# Interface mutations in a minibinder against a DinB family protein

An arginine, set on a helix among hydrophobic side chains, is the most distinctive residue of the site examined here on a DinB family protein from Acidobacteriota. The binder is a 73-residue miniprotein. Every structure and binding outcome below is predicted by computation, and none is measured.

Target sequence: MIRPETVLESWKTVRQDTAQAVEDFPAAELDFKPVEGMMTFREIVRHILEAGHAIVGMLLDGVENMATPQFRESLQKYMVELPATPDAAALATALRGNMELRSSQLAQRPADFYEQVVTRFDGQQVTRLEMIQFVKEHELTHRAQLFVYLRLKGVVPCTTRRRMAKQQKA

Starting binder: SEFFDKVLKRGDEGDLDVAVFILYFLDGEEPQLFDSEEDYDDFVKKGKAILDKMYDDFDDEQQAMYENHVKNK

Modelled complex:
């Protein structure tokens, strides 16, 4: 059985590398997008931060049904404070600070909080723990976009650099 | 476009980060990013071929996503 602390530690690890990708990207190019219609690097990072903050905020407030007409309006309750055009340092600080905030809040909740079944925005019935795993998976999806953007700027993602360093020592 | 060509080239070279991007991108179904349906269909076809080749390098969740949400679209 997967424990909440294992999920939270995994999500922290994912977030550390998201924040590192923000710091590794050329600071003057945060509005880069490779194709018209795709999100900019800055927009992807804001989306990661805002989605995780809002979904976890709803879970902590006891929301059990996210498949309502009011779902989009409800997201407005969970805004992250950022400048209108945040730079790389502001984004990385917000990513790390929000992880600390949300993980500390979640760590205080008892086992039955995580076992409660809720309705996901697509109508599926999942536990709150499974919703937190979804938040991590959503971040990983968008982090893959950030890593491709890094490579387009000639930067090797931190996860690849770490793997290559271990292979050289082995 | 030049971007999508580079993505396919890097994926053909076995770049796992790029293969993971292709997986998530095809799941998202964004044909409007291409100049024509033919260009999108060509990218989907070549993208799926890369995903088939890289399949064993994906983790269990990525393999499941491919099988359930991408492969048969």
């Amino acid at each position: 059985m997967i424990r909440p602390e294992t999920v939270l530690e995994s999500w922290k690890t994912v977030r550390q590398d998201t924040a590192q990708a923000v710091e590794d990207f050329p600071a003057a190019e945060l509005d880069f997008k490779p194709v018209e219609g795709m999100m900019t690097f800055r927009e992807i990072v804001r989306h990661i931060l805002e989605a995780g903050h809002a979904i976890v905020g709803m879970l902590l407030d006891g929301v059990e049904n996210m498949a309502t007409p009011q779902f989009r309006e409800s997201l407005q309750k969970y805004m992250v404070e950022l400048p209108a055009t945040p730079d790389a340092a502001a984004l990385a600080t917000a990513l790390r600070g929000n992880m600390e905030l949300r993980s500390s809040q979640l760590a205080q909740r008892p086992a039955d909080f995580y076992e409660q079944v809720v309705t996901r925005f697509d109508g599926q019935q999942v536990t709150r723990l499974e919703m937190i795993q979804f938040v991590k998976e959503h971040e990983l999806t968008h982090r893959a976009q950030l890593f491709v953007y890094l490579r387009l700027k000639g930067v090797v993602p931190c996860t690849t650099r770490r793997r290559m360093a271990k292979q050289q020592k082995a | 476009s030049e971007f999508f060509d580079k993505v396919l080239k890097r994926g053909d070279e076995g770049d796992l980060d790029v293969a993971v991007f292709i997986l998530y991108f095809l799941d998202g179904e964004e044909p409007q990013l291409f100049d024509s349906e033919e260009d999108y269909d060509d990218f989907v076809k070549k993208g799926k071929a890369i995903l088939d080749k890289m399949y064993d390098d994906f983790d269990d969740e990525q393999q499941a996503m491919y099988e359930n949400h991408v492969k048969n679209k």

Each variant is compared with its parent, the best design up to that point. Mutated positions always belong to the binder.

## Helices 1 and 2 around target R151

D to G at position 17 gives poorer predicted binding. In the parent, this helix 2 aspartate forms a salt bridge with target R151 and a hydrogen bond to target T160. Glycine has no side chain for either and may also loosen the helix. The variant cannot be placed reliably on the target.

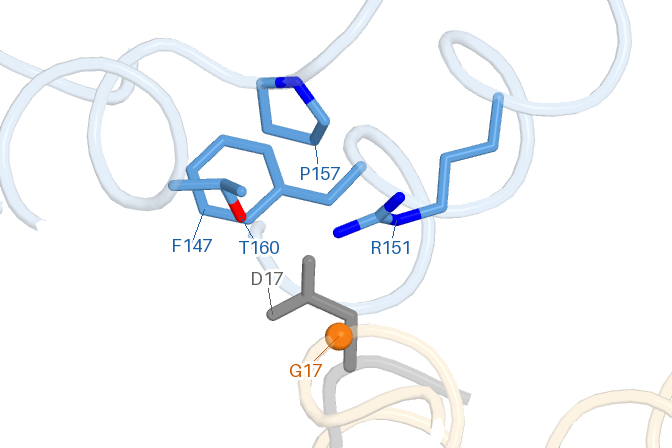
D to G at position 17 near target F147, R151, P157 and T160, with the old side chain gray, the new orange and target residues blue. In every panel, a dashed line is a polar contact in that particular model; the text follows the consensus of the predictions, so the two can differ.

F to I at position 3 is expected to weaken the complex greatly. From helix 1, binder F3 rests against a hydrophobic patch of target P34, V35, M38, V148 and L152. Isoleucine leaves the binding mode uncertain, suggesting that a smaller, branched side chain cannot span this patch.

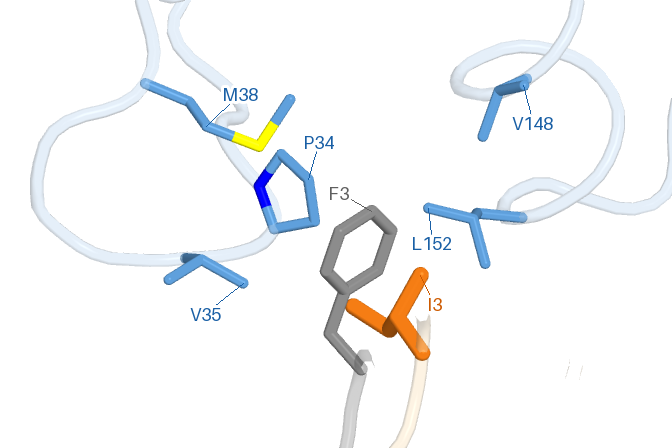
F to I at position 3, with target P34, V35, M38, V148 and L152.

G to A at position 11 yields a binder predicted to be tighter, which becomes the parent. Neither residue makes lasting contact with the target, although binder F21 trades target M38 for A144. Direct contacts do not explain the gain, but alanine may stabilize helix 1.

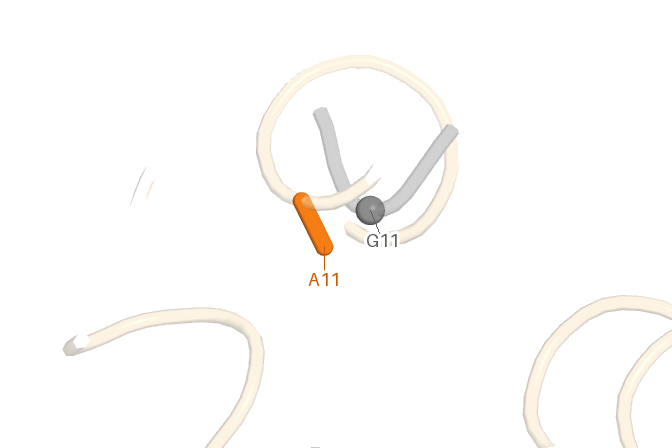
G to A at position 11, with no target residue close enough to draw.

## Helix 2 and the patch around target M38

V to L at position 18 is estimated to diminish binding. Binder V18 only grazes target V148 and R151, whereas leucine packs against both. The added contact does not help, perhaps because there is little room for the longer side chain.

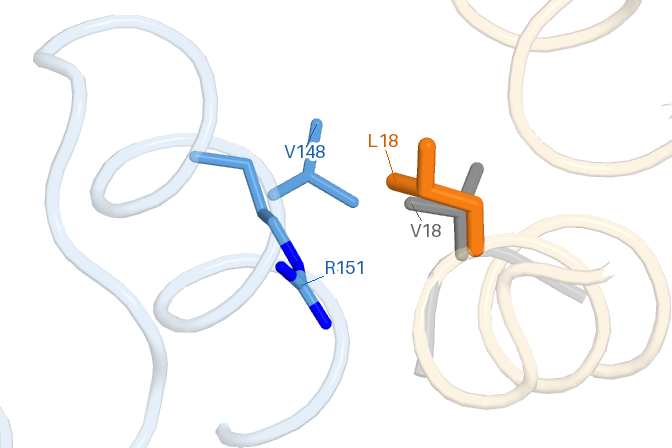
V to L at position 18, with target V148 and R151.

For Y to T at position 24, the predicted verdict is strongly unfavorable. Binder Y24 lies across target T141 and A144, while threonine keeps only T141. Binder F21 regains target M38, but this apparently cannot make up for the reach of the tyrosine ring.

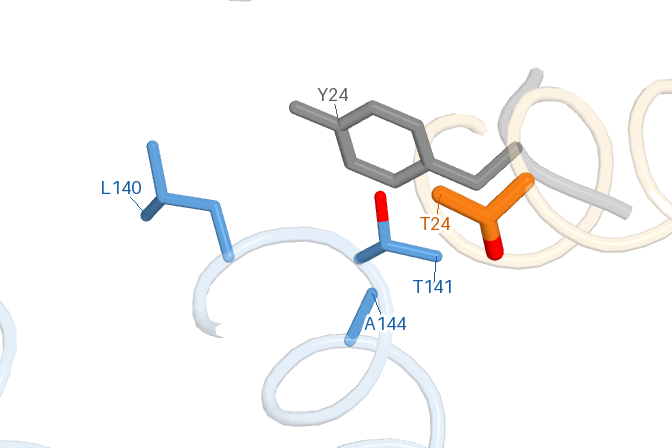
Y to T at position 24, with target L140, T141 and A144.

Between the parent and the variant with V to M at position 20, the better predicted binder is the parent. Both side chains merely brush target A144, and binder D17 gains a hydrogen bond to target T159. These contacts do not account for the loss.

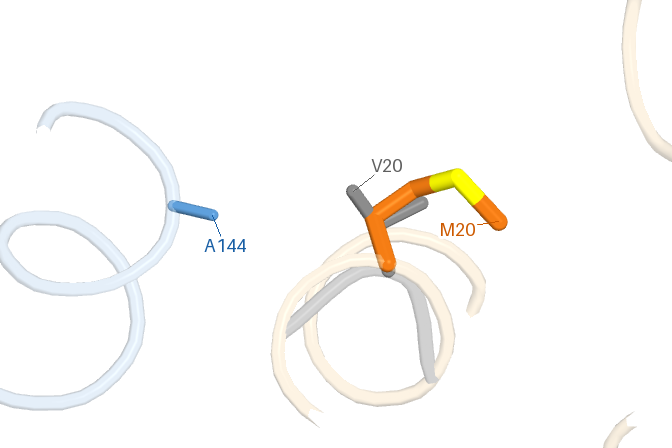
V to M at position 20, with target A144.

F to I at position 3, now on the parent carrying A11, gives much poorer predicted binding. Again, no reliable complex replaces the one in which phenylalanine covers the hydrophobic patch.

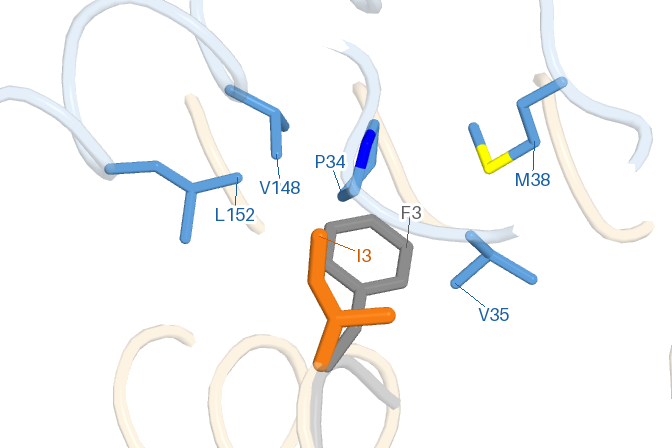
F to I at position 3, laid onto the parent's pose, with target P34, V35, M38, V148 and L152.

L to V at position 33 is expected to weaken the complex severely. Binder L33, in a loop, lies against target G37 and M38, and the valine variant has no well-defined placement. Branching close to the backbone may suit this loop poorly.

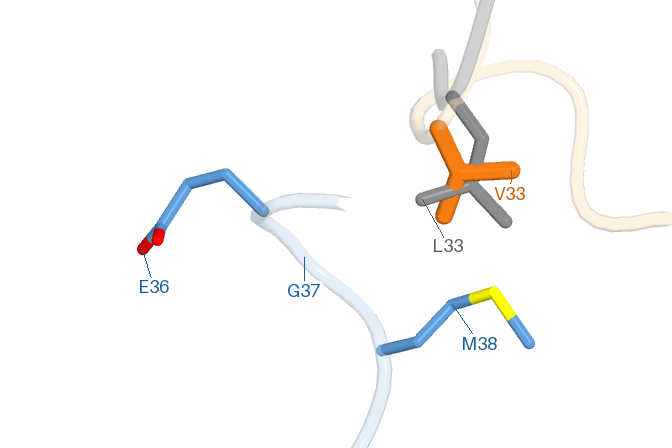
L to V at position 33, with target E36, G37 and M38.

Y to E at position 24 yields a binder predicted to be far looser. The parent's ring covers target T141 and A144, whereas the variant does not dock with confidence. Like threonine, glutamate lacks a broad ring, and its charge is probably costly on this uncharged surface.

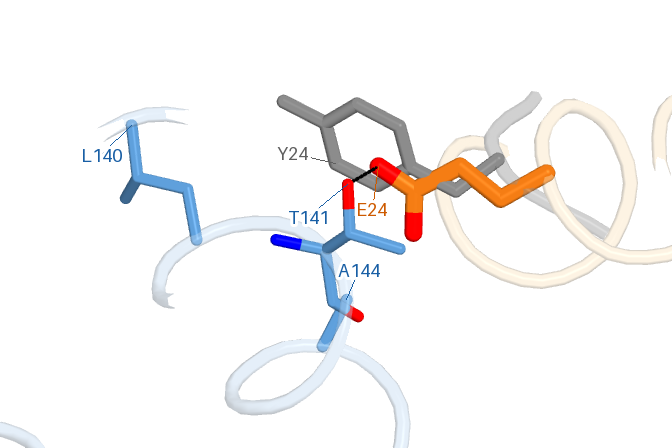
Y to E at position 24, with target L140, T141 and A144.

F to V at position 21, together with L to H at position 33, is estimated to diminish binding sharply. In the parent, F21 contacts target A144, Q145 and V148, and L33 contacts target G37 and M38. The variant has no dependable pose. Both mutations reduce nonpolar surface, and their effects cannot be separated.

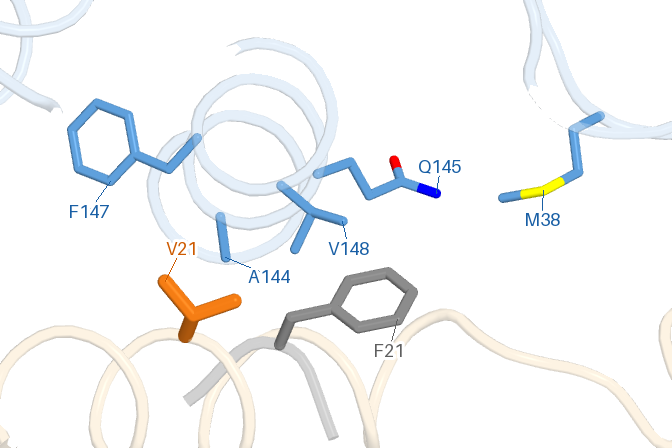
F to V at position 21, with target M38, A144, Q145, F147 and V148.

## The surface from target R151 to R163

For R to W at position 10, the predicted verdict is strongly favorable, and the variant becomes the parent. Binder R10, on helix 1, holds a positive charge near target R151. Tryptophan instead packs against target R151 and L152, while binder D17 gains a hydrogen bond to target T159. The gain plausibly combines relief of repulsion with a flat ring that suits both arginine and leucine.

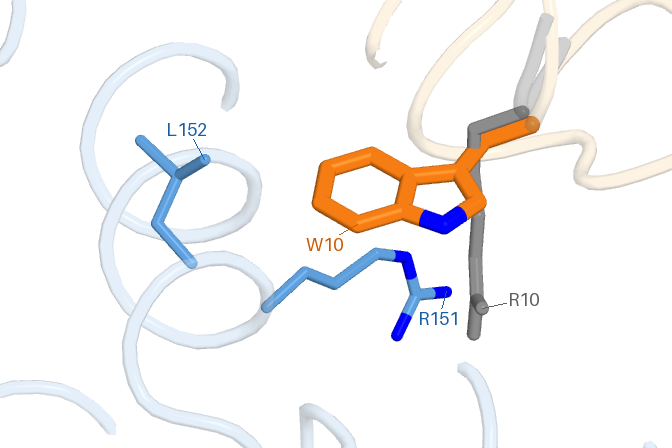
R to W at position 10, with target R151 and L152.

Between the parent and the variant with D to Y at position 17, the parent is predicted to bind far better. Binder D17 now touches target F147, hydrogen bonds to T159 and T160, and forms a salt bridge with R163. Tyrosine lies against target F147, T159 and T160 but makes none of the polar interactions. That loss apparently outweighs new packing by binder V18, V20 and M65.

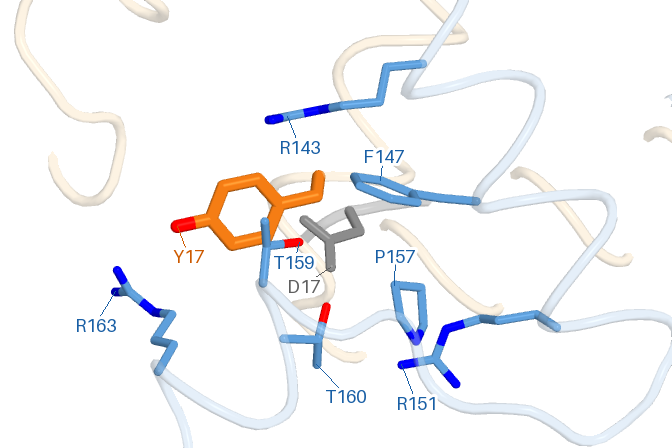
D to Y at position 17, with target residues including F147, T159, T160 and R163.

K to E at position 6, with L to F at position 16, gives much poorer predicted binding. Position 6 stays marginal, skimming target L152 before and both V148 and L152 after. Binder L16 rests on target R163, a contact that phenylalanine lacks. Despite new salt bridges from binder D15 and D17, binder W10 loses target L152, D17 loses its hydrogen bond to target T160, and F21 loses target A144. The interface seems to shift, though neither mutation can be singled out.

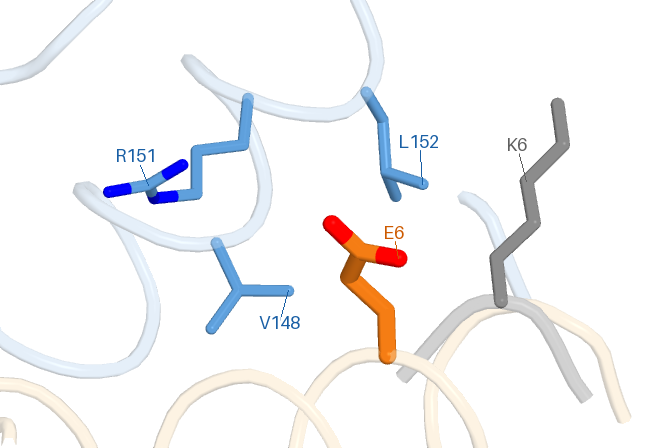
K to E at position 6, with target V148, R151 and L152.

## The central target helix and the binder's periphery

F to Y at position 21, with M to F at position 65, is expected to strengthen the complex, and both are carried forward. Binder Y21 retains the contacts with target A144, Q145 and V148. On helix 4, F65 reaches target E137, where methionine has no persistent contact. Binder F4 gains target M38, binder Y24 gains target L140, and binder E61 no longer sits near the like charge of target E137. Broader packing and less repulsion may explain the result, but the credit belongs to the pair.

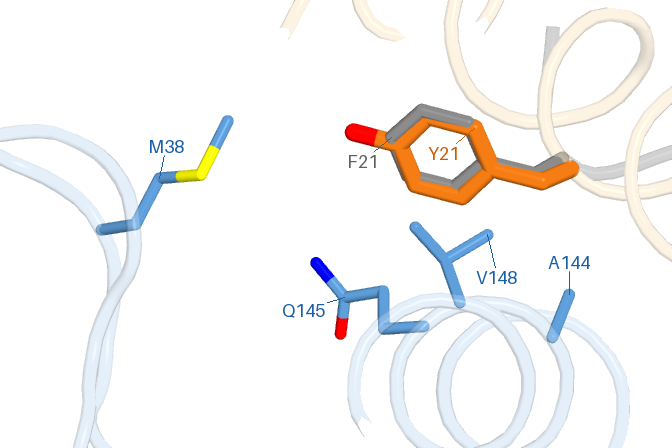
F to Y at position 21, with target M38, A144, Q145 and V148.

D to N at position 41, with Y to F at position 55, yields a binder predicted to be about equivalent to the parent, which is retained. Both are conservative mutations in helix 3, and neither position engages the target steadily before or after.

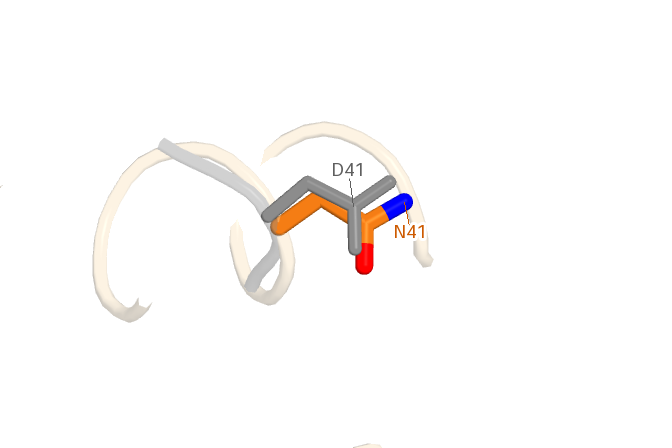
D to N at position 41, with no target residue close enough to draw.

D to N at position 15, with L to A at position 33, is estimated to leave binding about unchanged, so the parent stays. Loop residue 15 still lies against target R151 but loses its salt bridge. Binder A33 gives up target G37 and M38 and only grazes V35, while binder D17 loses its links to target F147, T159 and R163. The contacts do not explain this tolerance. Unless N15 compensates, leucine is dispensable at position 33, and valine's earlier cost may reflect shape more than size.

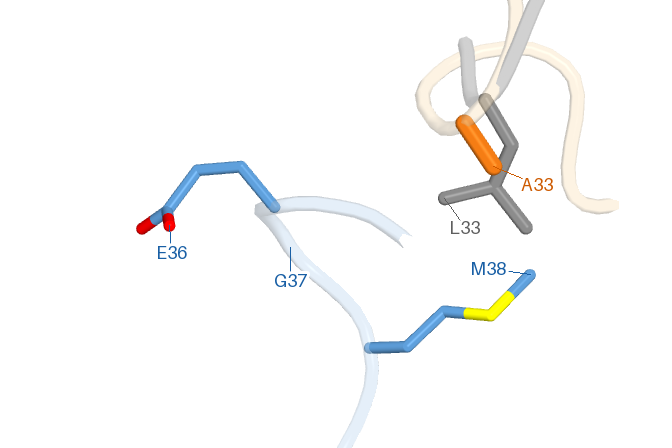
L to A at position 33, with target E36, G37 and M38.

For W to E at position 10, with L to W at position 16, the predicted verdict is unfavorable. Binder E10 keeps contact with target R151 and adds a salt bridge, but loses L152. Binder W16 lacks leucine's contact with target R163. Helix 1 gains packing elsewhere, yet binder D17 loses its hydrogen bonds to target T159 and T160, and binder Y21 loses target A144. The new charge pair apparently does not offset these losses, which could stem from either mutation.

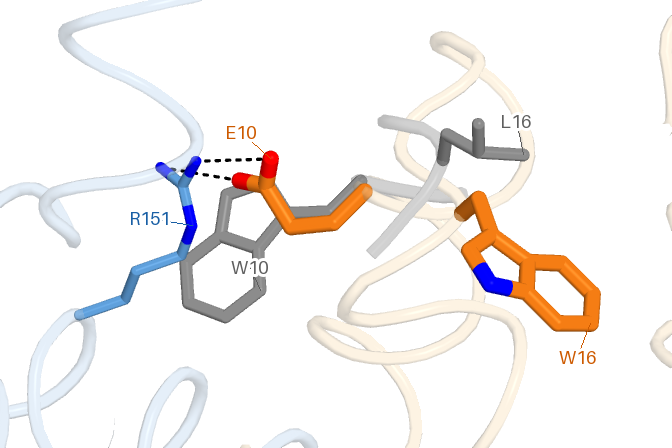
W to E at position 10 and L to W at position 16, with target R151 and the parent laid onto the variant's pose.

## The whole interface

The best design carries G to A at position 11, R to W at position 10, F to Y at position 21 and M to F at position 65. Its interface is modelled with confidence, and it is predicted to bind far better than the starting binder.

Final binder: SEFFDKVLKWADEGDLDVAVYILYFLDGEEPQLFDSEEDYDDFVKKGKAILDKMYDDFDDEQQAFYENHVKNK

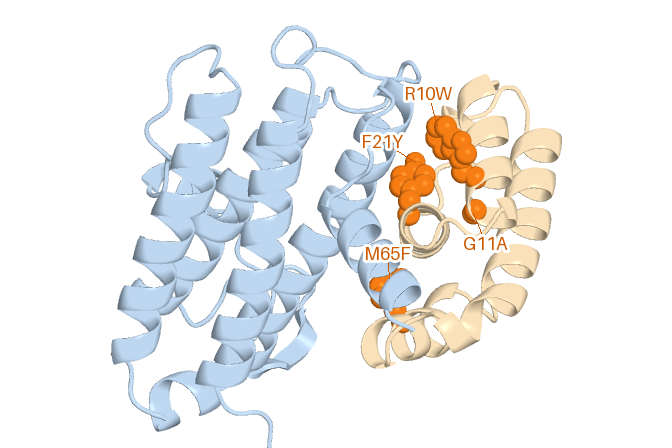
The final complex, with the target pale blue, the binder pale orange and side chains that differ from the start as orange spheres.

The predictions favor a binder that lays aromatic rings along this site: F3 on the patch around target M38 and V148, W10 against target R151 and L152, and Y24 over target L140, T141 and A144. They also favor aspartate at position 17, small and charged, facing target T159, T160 and R163. Alanine is preferred to glycine at position 11. Binder Y21, on target A144, Q145 and V148, and binder F65, on target E137, are supported only as a pair.

The predictions argue against positive charge at position 10, giving up the ring at position 3 or 24, enlarging the valines at positions 18 and 20, and placing valine at position 33. Aromatic replacements for binder L16 are also suspect, although they appear only alongside other mutations.